Q: The target is the Stage 0 sporulation protein A homolog from Acetobacterium, or possibly one domain of it.

Target sequence: MNNQIACYIADDSSLIRKIMSGICDEMGLSVLAEYENGDSMYESLTMLERTSPDVIFLDINMPGRSGKDLLDLLLDLNPEFIIIIVSSVDDTLLIKECLELGASNFIHKNTGKNAMKEIITTTLKNNGLV

Starting minibinder: SRERRLRRLKFALRLLAGYTRMDKRGGRMAIAREFYRAFLRMEGKIRALDPDYTFDVRGVAFD

Predicted structure:
């Protein structure tokens, strides 16, 4: 059967979610769910309402709960989650903090599609998925 | 698994080292020191799981 890599996308921008889901489609990744806020995603994961993802694309700047707190909660829930941070701002200290908390990689929202695919591919290879 | 977690930590260490080198070369020394401190903390985490771990620190270390 198909062992397609499963993804969630959490970002409050519908444009960014569409861009990311398009990239996932082009790469053969299955986007199982999209969320516009992190608390909704976390609640869904704790309720086991659908298949858990392999990869979570997480916008660190969403309204509500701090993106860093959410990153901690997600990795407490499942340390195997591959979390790729997506940000609209080049905050180098934020990159440092997220990597220390256990994020697998980081993508700027202004990054071109090919560069985004390279970052995703590198992350998946490092985690043994491709 | 322990092996996937260790591989993830080692990859993150490479990224922290790269940012340290980049900011040092760019003259942003305060930022480079912040990345270097994070690098050292991550290295400690890795060695707790893999005591024989070594990393080429050329261009990373201060002093």
């Amino acid at each position: 059967m198909n062992n397609q890599i499963a993804c969630y996308i959490a970002d409050d921008s519908s444009l960014i979610r569409k861009i990311m889901s398009g990239i996932c489609d082009e790469m053969g990744l299955s986007v199982l769910a999209e969320y516009e806020n992190g608390d909704s995603m976390y609640e869904s994961l704790t309720m086991l309402e659908r298949t858990s993802p392999d990869v979570i694309f997480l916008d660190i700047n969403m309204p509500g709960r701090s993106g860093k707190d959410l990153l901690d909660l997600l990795l407490d829930l499942n340390p195997e989650f591959i979390i790729i941070i997506v940000s609209s701002v080049d905050d180098t200290l934020l990159i440092k903090e997220c990597l220390e908390l256990g994020a697998s990689n980081f993508i700027h929202k202004n990054t071109g599609k090919n560069a985004m695919k390279e970052i995703i591919t590198t992350t998946l290879k490092n985690n043994g998925l491709v | 698994s322990r092996e996937r977690r260790l591989r993830r930590l080692k990859f993150a260490l490479r990224l922290l080292a790269g940012y340290t080198r980049m900011d040092k070369r760019g003259g942003r020394m305060a930022i480079a020191r912040e990345f270097y401190r994070a690098f050292l903390r991550m290295e400690g985490k890795i060695r707790a799981l893999d005591p024989d771990y070594t990393f080429d620190v050329r261009g990373v270390a201060f002093d």

A: All structures and effects on binding here are computed estimates, and none has been tested experimentally.

Q: I only have budget for variants predicted to improve binding. Does I to F at position 31, with F to L at position 35, qualify?

A: It doesn't; predicted binding goes down. Both sit in the binder's second helix, where I31 grazes the target's T92 and F35 rests against T92 and K96. The variant cannot be placed reliably on the target. Losing the ring at 35 or adding bulk at 31 could be responsible, so the starting design remains the current lead.

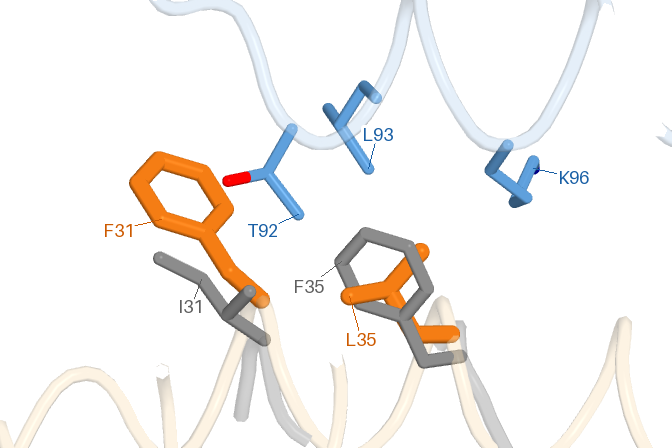
I to F at position 31 and F to L at position 35 near target T92, L93 and K96, with old side chains gray, new ones orange and target residues blue, as in all close-ups. Throughout, dashed lines are the polar contacts of just the one model drawn; the text goes by what most predictions agree on, which may be fewer bonds.

Q: Would you expect Y to D at position 19, with I to E at position 31, to help the binder engage the target?

A: No, it should hinder engagement. Y19, in the first helix, lies against the target's I95, while I31 only brushes T92. With both made acidic, the binding position becomes uncertain. A charged group is a poor partner for isoleucine, which may explain the loss, though neither substitution is tested alone.

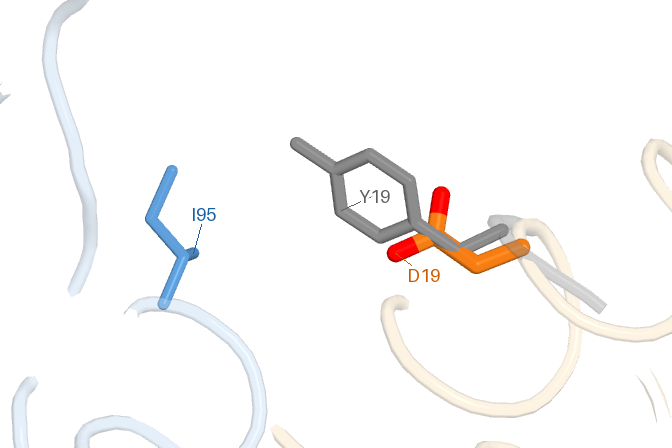
Y to D at position 19, beside target I95.

Q: Is the variant with R to V at position 7 predicted to be worse at binding than the current lead?

A: Yes, worse. R7 reaches from the first helix to hydrogen-bond with the backbone of the target's N126. The valine variant has no dependable placement. Valine may be too short to reach N126, and its branching close to the backbone suits helices poorly.

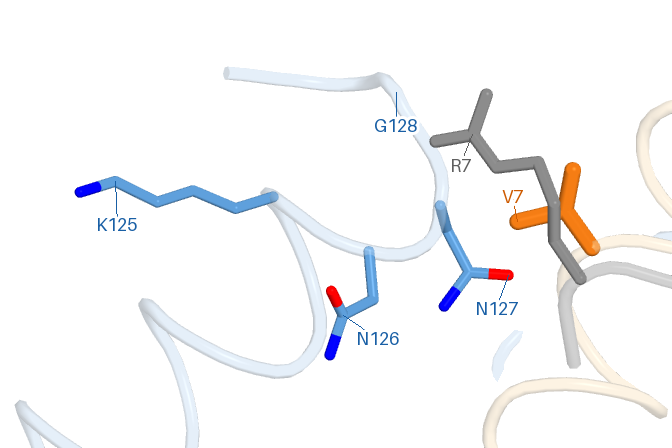
R to V at position 7, near target K125, N126, N127 and G128.

Q: Does A to R at position 12 give better predicted affinity than the current lead has?

A: Yes, far better. A12, in the first helix, hardly reaches the target's L99. Arginine hydrogen-bonds to the L99 backbone and lies against G102, probably because its long side chain can deliver a donor to the end of that target helix.

Elsewhere, the binder's R8 gains close contact with the target's E80, including a salt bridge and a backbone hydrogen bond. The binder's S1 and K45 lose their hydrogen bonds to target E80 and E100, respectively. This variant becomes the current lead.

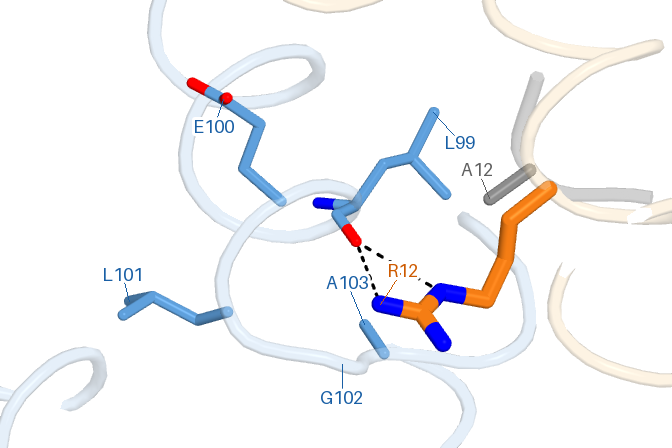
A to R at position 12, beside the target stretch from L99 to A103.

Q: Does R to A at position 12, with R to K at position 41, favour predicted binding or disfavour it?

A: It strongly disfavours it. Alanine removes the side chain that meets the target's L99 and G102. R41, in the second helix, forms a salt bridge with target E100, which lysine could in principle keep, but the variant's placement is too uncertain to tell. Undoing the previous gain could explain the drop by itself, so this says little about lysine.

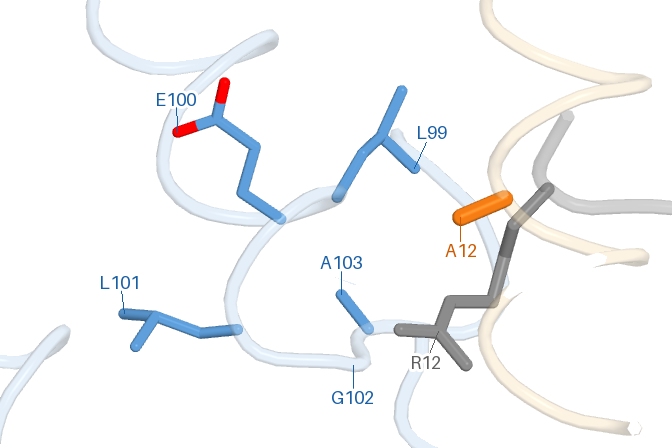
R to A at position 12, beside the target stretch from L99 to A103.

Q: On a budget reserved for predicted improvements, does G to A at position 44 qualify?

A: It doesn't; predicted binding is about flat. Neither residue at this second-helix position makes lasting contact with the target. Alanine generally suits a helix better than glycine, but no benefit shows here, and the current lead keeps G44.

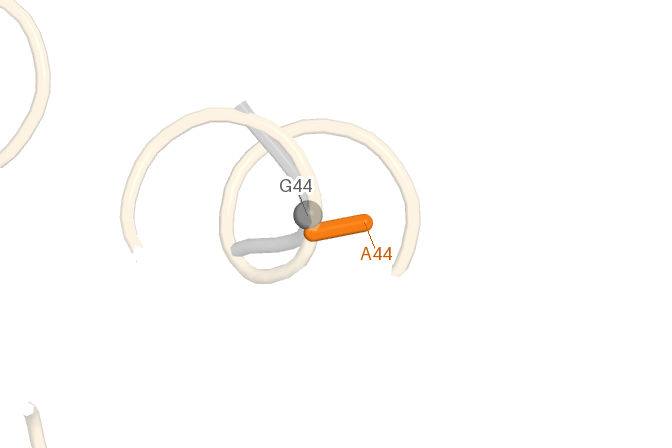
G to A at position 44, with no target residue close enough to draw.

Q: Would you expect E to K at position 34 to help engagement?

A: No, it should hinder it severely. E34, in the second helix, sits against the target's L93 and K96, and forms a salt bridge with K96 in the starting model. The lysine variant has no trustworthy binding position. Putting a positive charge beside K96, which already has the binder's R41 nearby, plausibly causes repulsion.

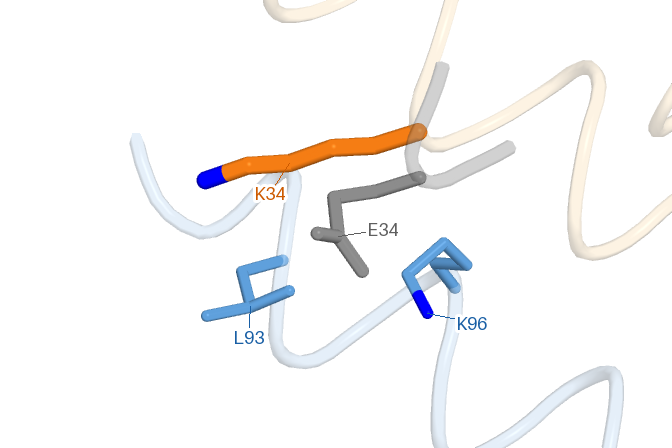
E to K at position 34, near target L93 and K96.

Q: Is R to Y at position 41 worse for predicted binding than the current lead?

A: Yes, much worse. R41 lies near the like charge of the target's K96 but pairs with its E100. Tyrosine removes both charge interactions, and the model no longer settles on a clear complex. The salt bridge seems to be worth more than the repulsion costs, although the ring may also fit badly.

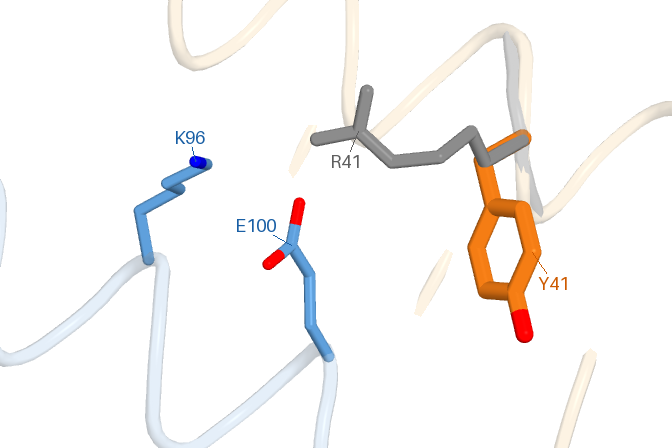
R to Y at position 41, near target K96 and E100.

Q: Does R to N at position 12 give better predicted affinity than the current lead has?

A: No, poorer affinity. Asparagine keeps the hydrogen bond to the target's L99 backbone and adds another to that of A103, but gives up the contact with G102. The binder's R7 also loses contact with target N126, and R8 loses part of its hold on target E80. Arginine's length and contact surface may matter more than an extra hydrogen bond, so R12 stays.

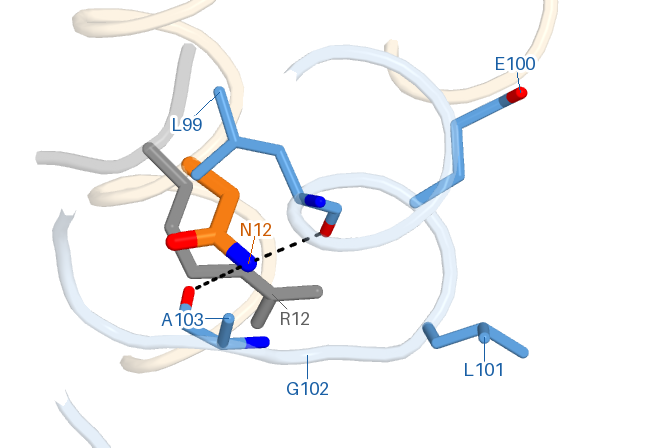
R to N at position 12, beside the target stretch from L99 to A103.

Q: Does A to W at position 38 favour binding in the model or disfavour it?

A: It disfavours it heavily. A38 tucks the second helix against the target's K96 and E100. With tryptophan, no convincing arrangement emerges. The likely reason is space: a large double ring where a methyl group already touches the target would push the helices apart.

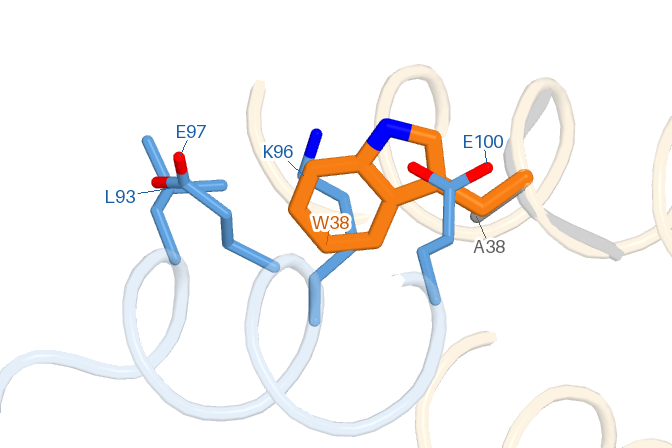
A to W at position 38, laid onto the earlier design's pose, near target L93, K96, E97 and E100.

Q: If I pay only for predicted gains, does F to R at position 11 qualify?

A: It doesn't; predicted binding falls sharply. F11, in the first helix, spreads its ring over the target's T122, T123 and N126. The arginine variant cannot be positioned with any certainty. Although those target residues are polar, they seem to prefer a broad, flat ring to a flexible charged chain.

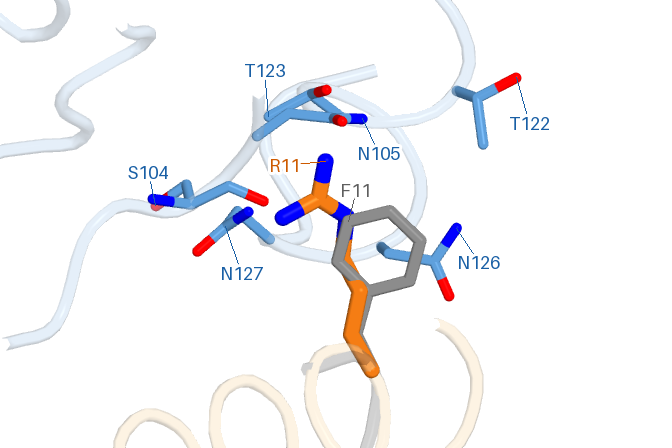
F to R at position 11, laid onto the earlier design's pose, near target N105, T122, T123 and N126.

Q: Would you expect R to L at position 7, with F to Y at position 11, to help engagement?

A: Yes, it should help. In the current lead, R7 simply leans on the target's N126, and leucine does the same. Y11 keeps the ring contacts with T122, T123 and N126 and adds a hydrogen bond to target N105.

That bond is an appealing explanation, but the substitutions come together, so neither can take the credit. Position 7 evidently can do without arginine, and leucine's greater length and helix preference may distinguish it from valine. Both substitutions enter the current lead.

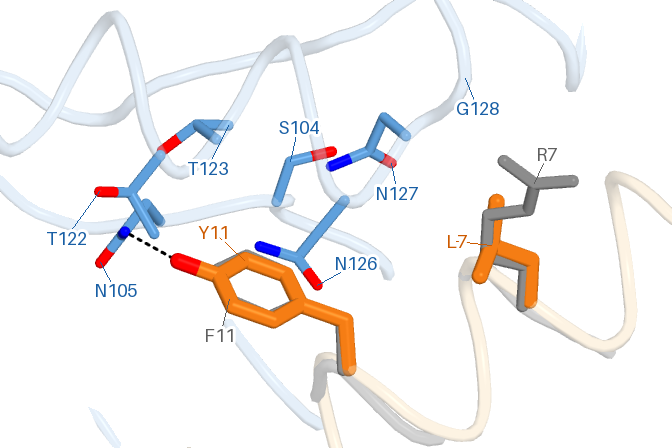
R to L at position 7 and F to Y at position 11, near target N105, T122, T123 and N126.

Q: Is the variant with Y to D at position 11 a worse predicted binder than the current lead?

A: Yes, far worse. Aspartate touches and hydrogen-bonds to the target's N126, but loses N105, T122 and T123. The binder's R14 also loses its hydrogen bond to N126, and E34 its contact with target K96. A short polar side chain apparently cannot replace the surface that the ring covers.

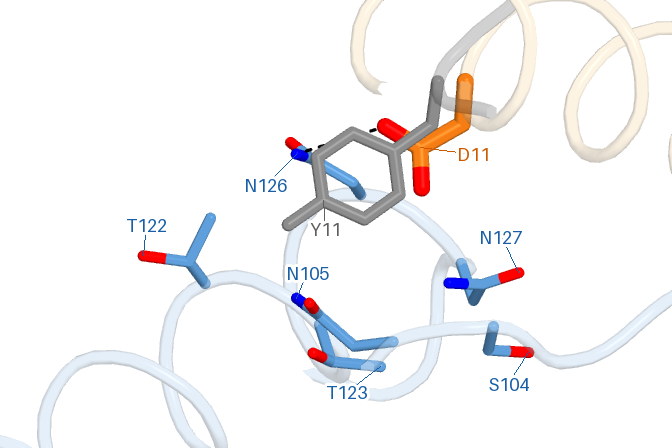
Y to D at position 11, near target N105, T122, T123 and N126.

Q: Does R to F at position 8 give better predicted affinity than the current lead has?

A: No, much poorer affinity. From the first helix, R8 hydrogen-bonds to the target backbone at P79, E80 and F81, forms a salt bridge with E80 and bonds to N127. Phenylalanine has neither the donors nor the charge for this network, which probably explains why the variant finds no well-defined position.

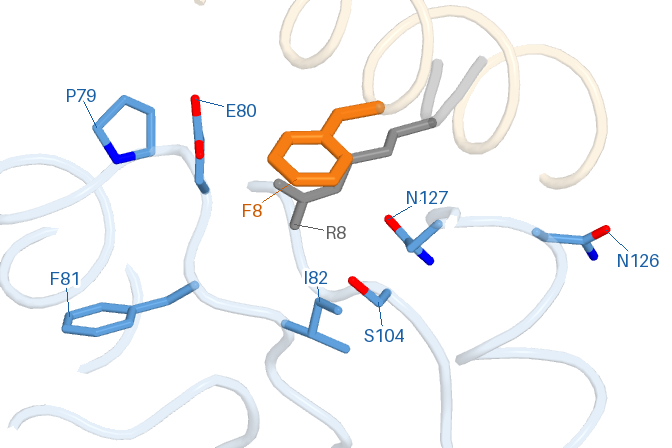
R to F at position 8, near target P79, E80, F81 and N127.

Q: Does G to E at position 26 favour predicted binding or disfavour it?

A: It favours it. Neither residue at this first-helix position touches the target consistently. Elsewhere, the binder's R8 gains a hydrogen bond to target S104 and loses its snug contact with E80. The contacts don't clearly explain the gain; glutamate may steady the helix or temper the binder's positive charge. E26 joins the current lead.

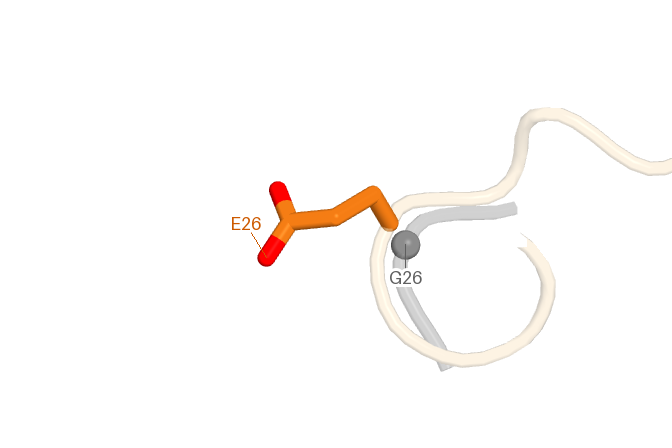
G to E at position 26, with no target residue close enough to draw.

Q: With my budget limited to predicted improvements, does Y to T at position 11 qualify?

A: It doesn't; predicted binding drops steeply. Threonine touches the target's N126 and hydrogen-bonds to its backbone, but leaves N105, T122 and T123 behind. The binder's R8 trades its bond to target S104 for renewed contact with E80, and E34 loses target K96. A hydroxyl seems insufficient without the ring that carries it across this patch.

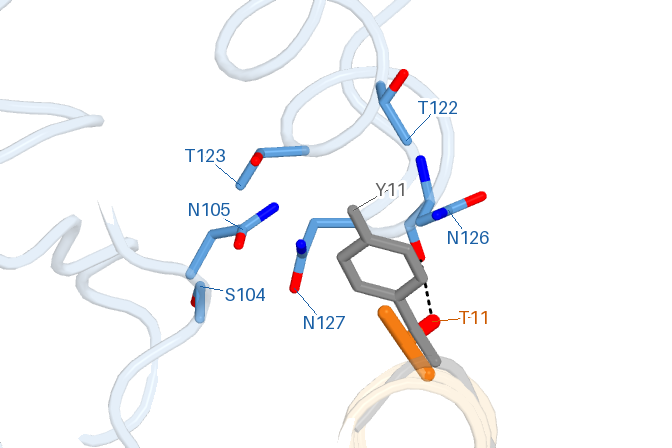
Y to T at position 11, near target N105, T122, T123 and N126.

Q: Would you expect L to Y at position 15 to help engagement?

A: No, it should hinder it greatly. L15, in the first helix, nestles against the target's L99 and N105. With tyrosine, the model gives no reliable complex. The longer, rigid side chain may crowd this spot or bury its hydroxyl without a partner, so L15 stays.

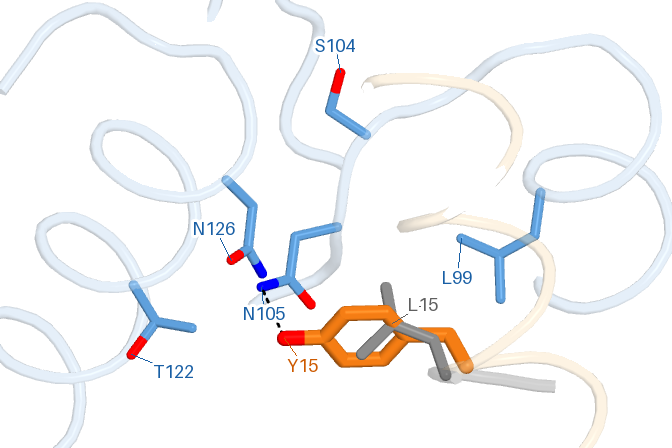
L to Y at position 15, near target L99, S104 and N105.

Q: Which design comes out best overall?

A: The current lead, which is predicted to bind far better than the start and has a confidently modelled interface. It carries R to L at position 7, F to Y at position 11, A to R at position 12 and G to E at position 26.

Final sequence: SRERRLLRLKYRLRLLAGYTRMDKREGRMAIAREFYRAFLRMEGKIRALDPDYTFDVRGVAFD

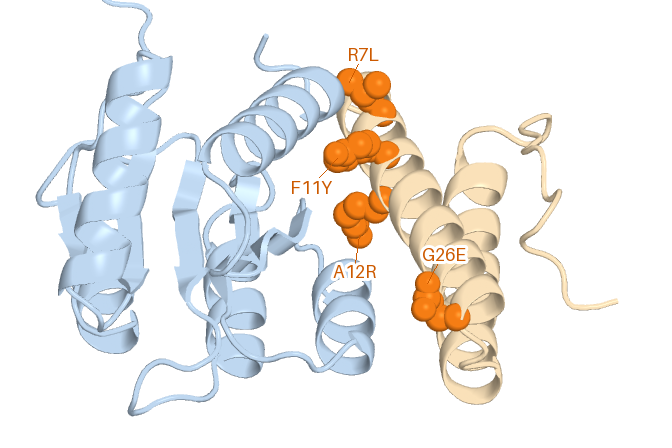
The whole final complex, with the target pale blue, the binder pale orange and side chains that differ from the start as orange spheres.

Q: What does this target want from a binder?

A: On the binder's first helix, the predictions favour arginine at 8 for the target's P79 to F81 backbone, S104 and N127, and arginine at 12 for the L99 backbone and G102. Position 11 calls for an aromatic ring over target T122, T123 and N126, with tyrosine also reaching N105. The binder's L15, L16 and Y19 cover the hydrophobic patch at target I95 and L99, while L7 rests on N126.

On the second helix, they favour an acid at 34 beside the target's K96, a small residue at 38 and arginine at 41 for target E100, with F35 lying against T92, I95 and K96. Away from the interface, glutamate is preferred to glycine at 26.

The predictions argue against extra bulk at 15 or 38, a positive charge at 34, valine at 7, losing the ring at 11, and giving up the arginines at 8, 12 or 41 for the replacements tried. A new hydrogen bond does not appear to pay when it costs broader contact with the target.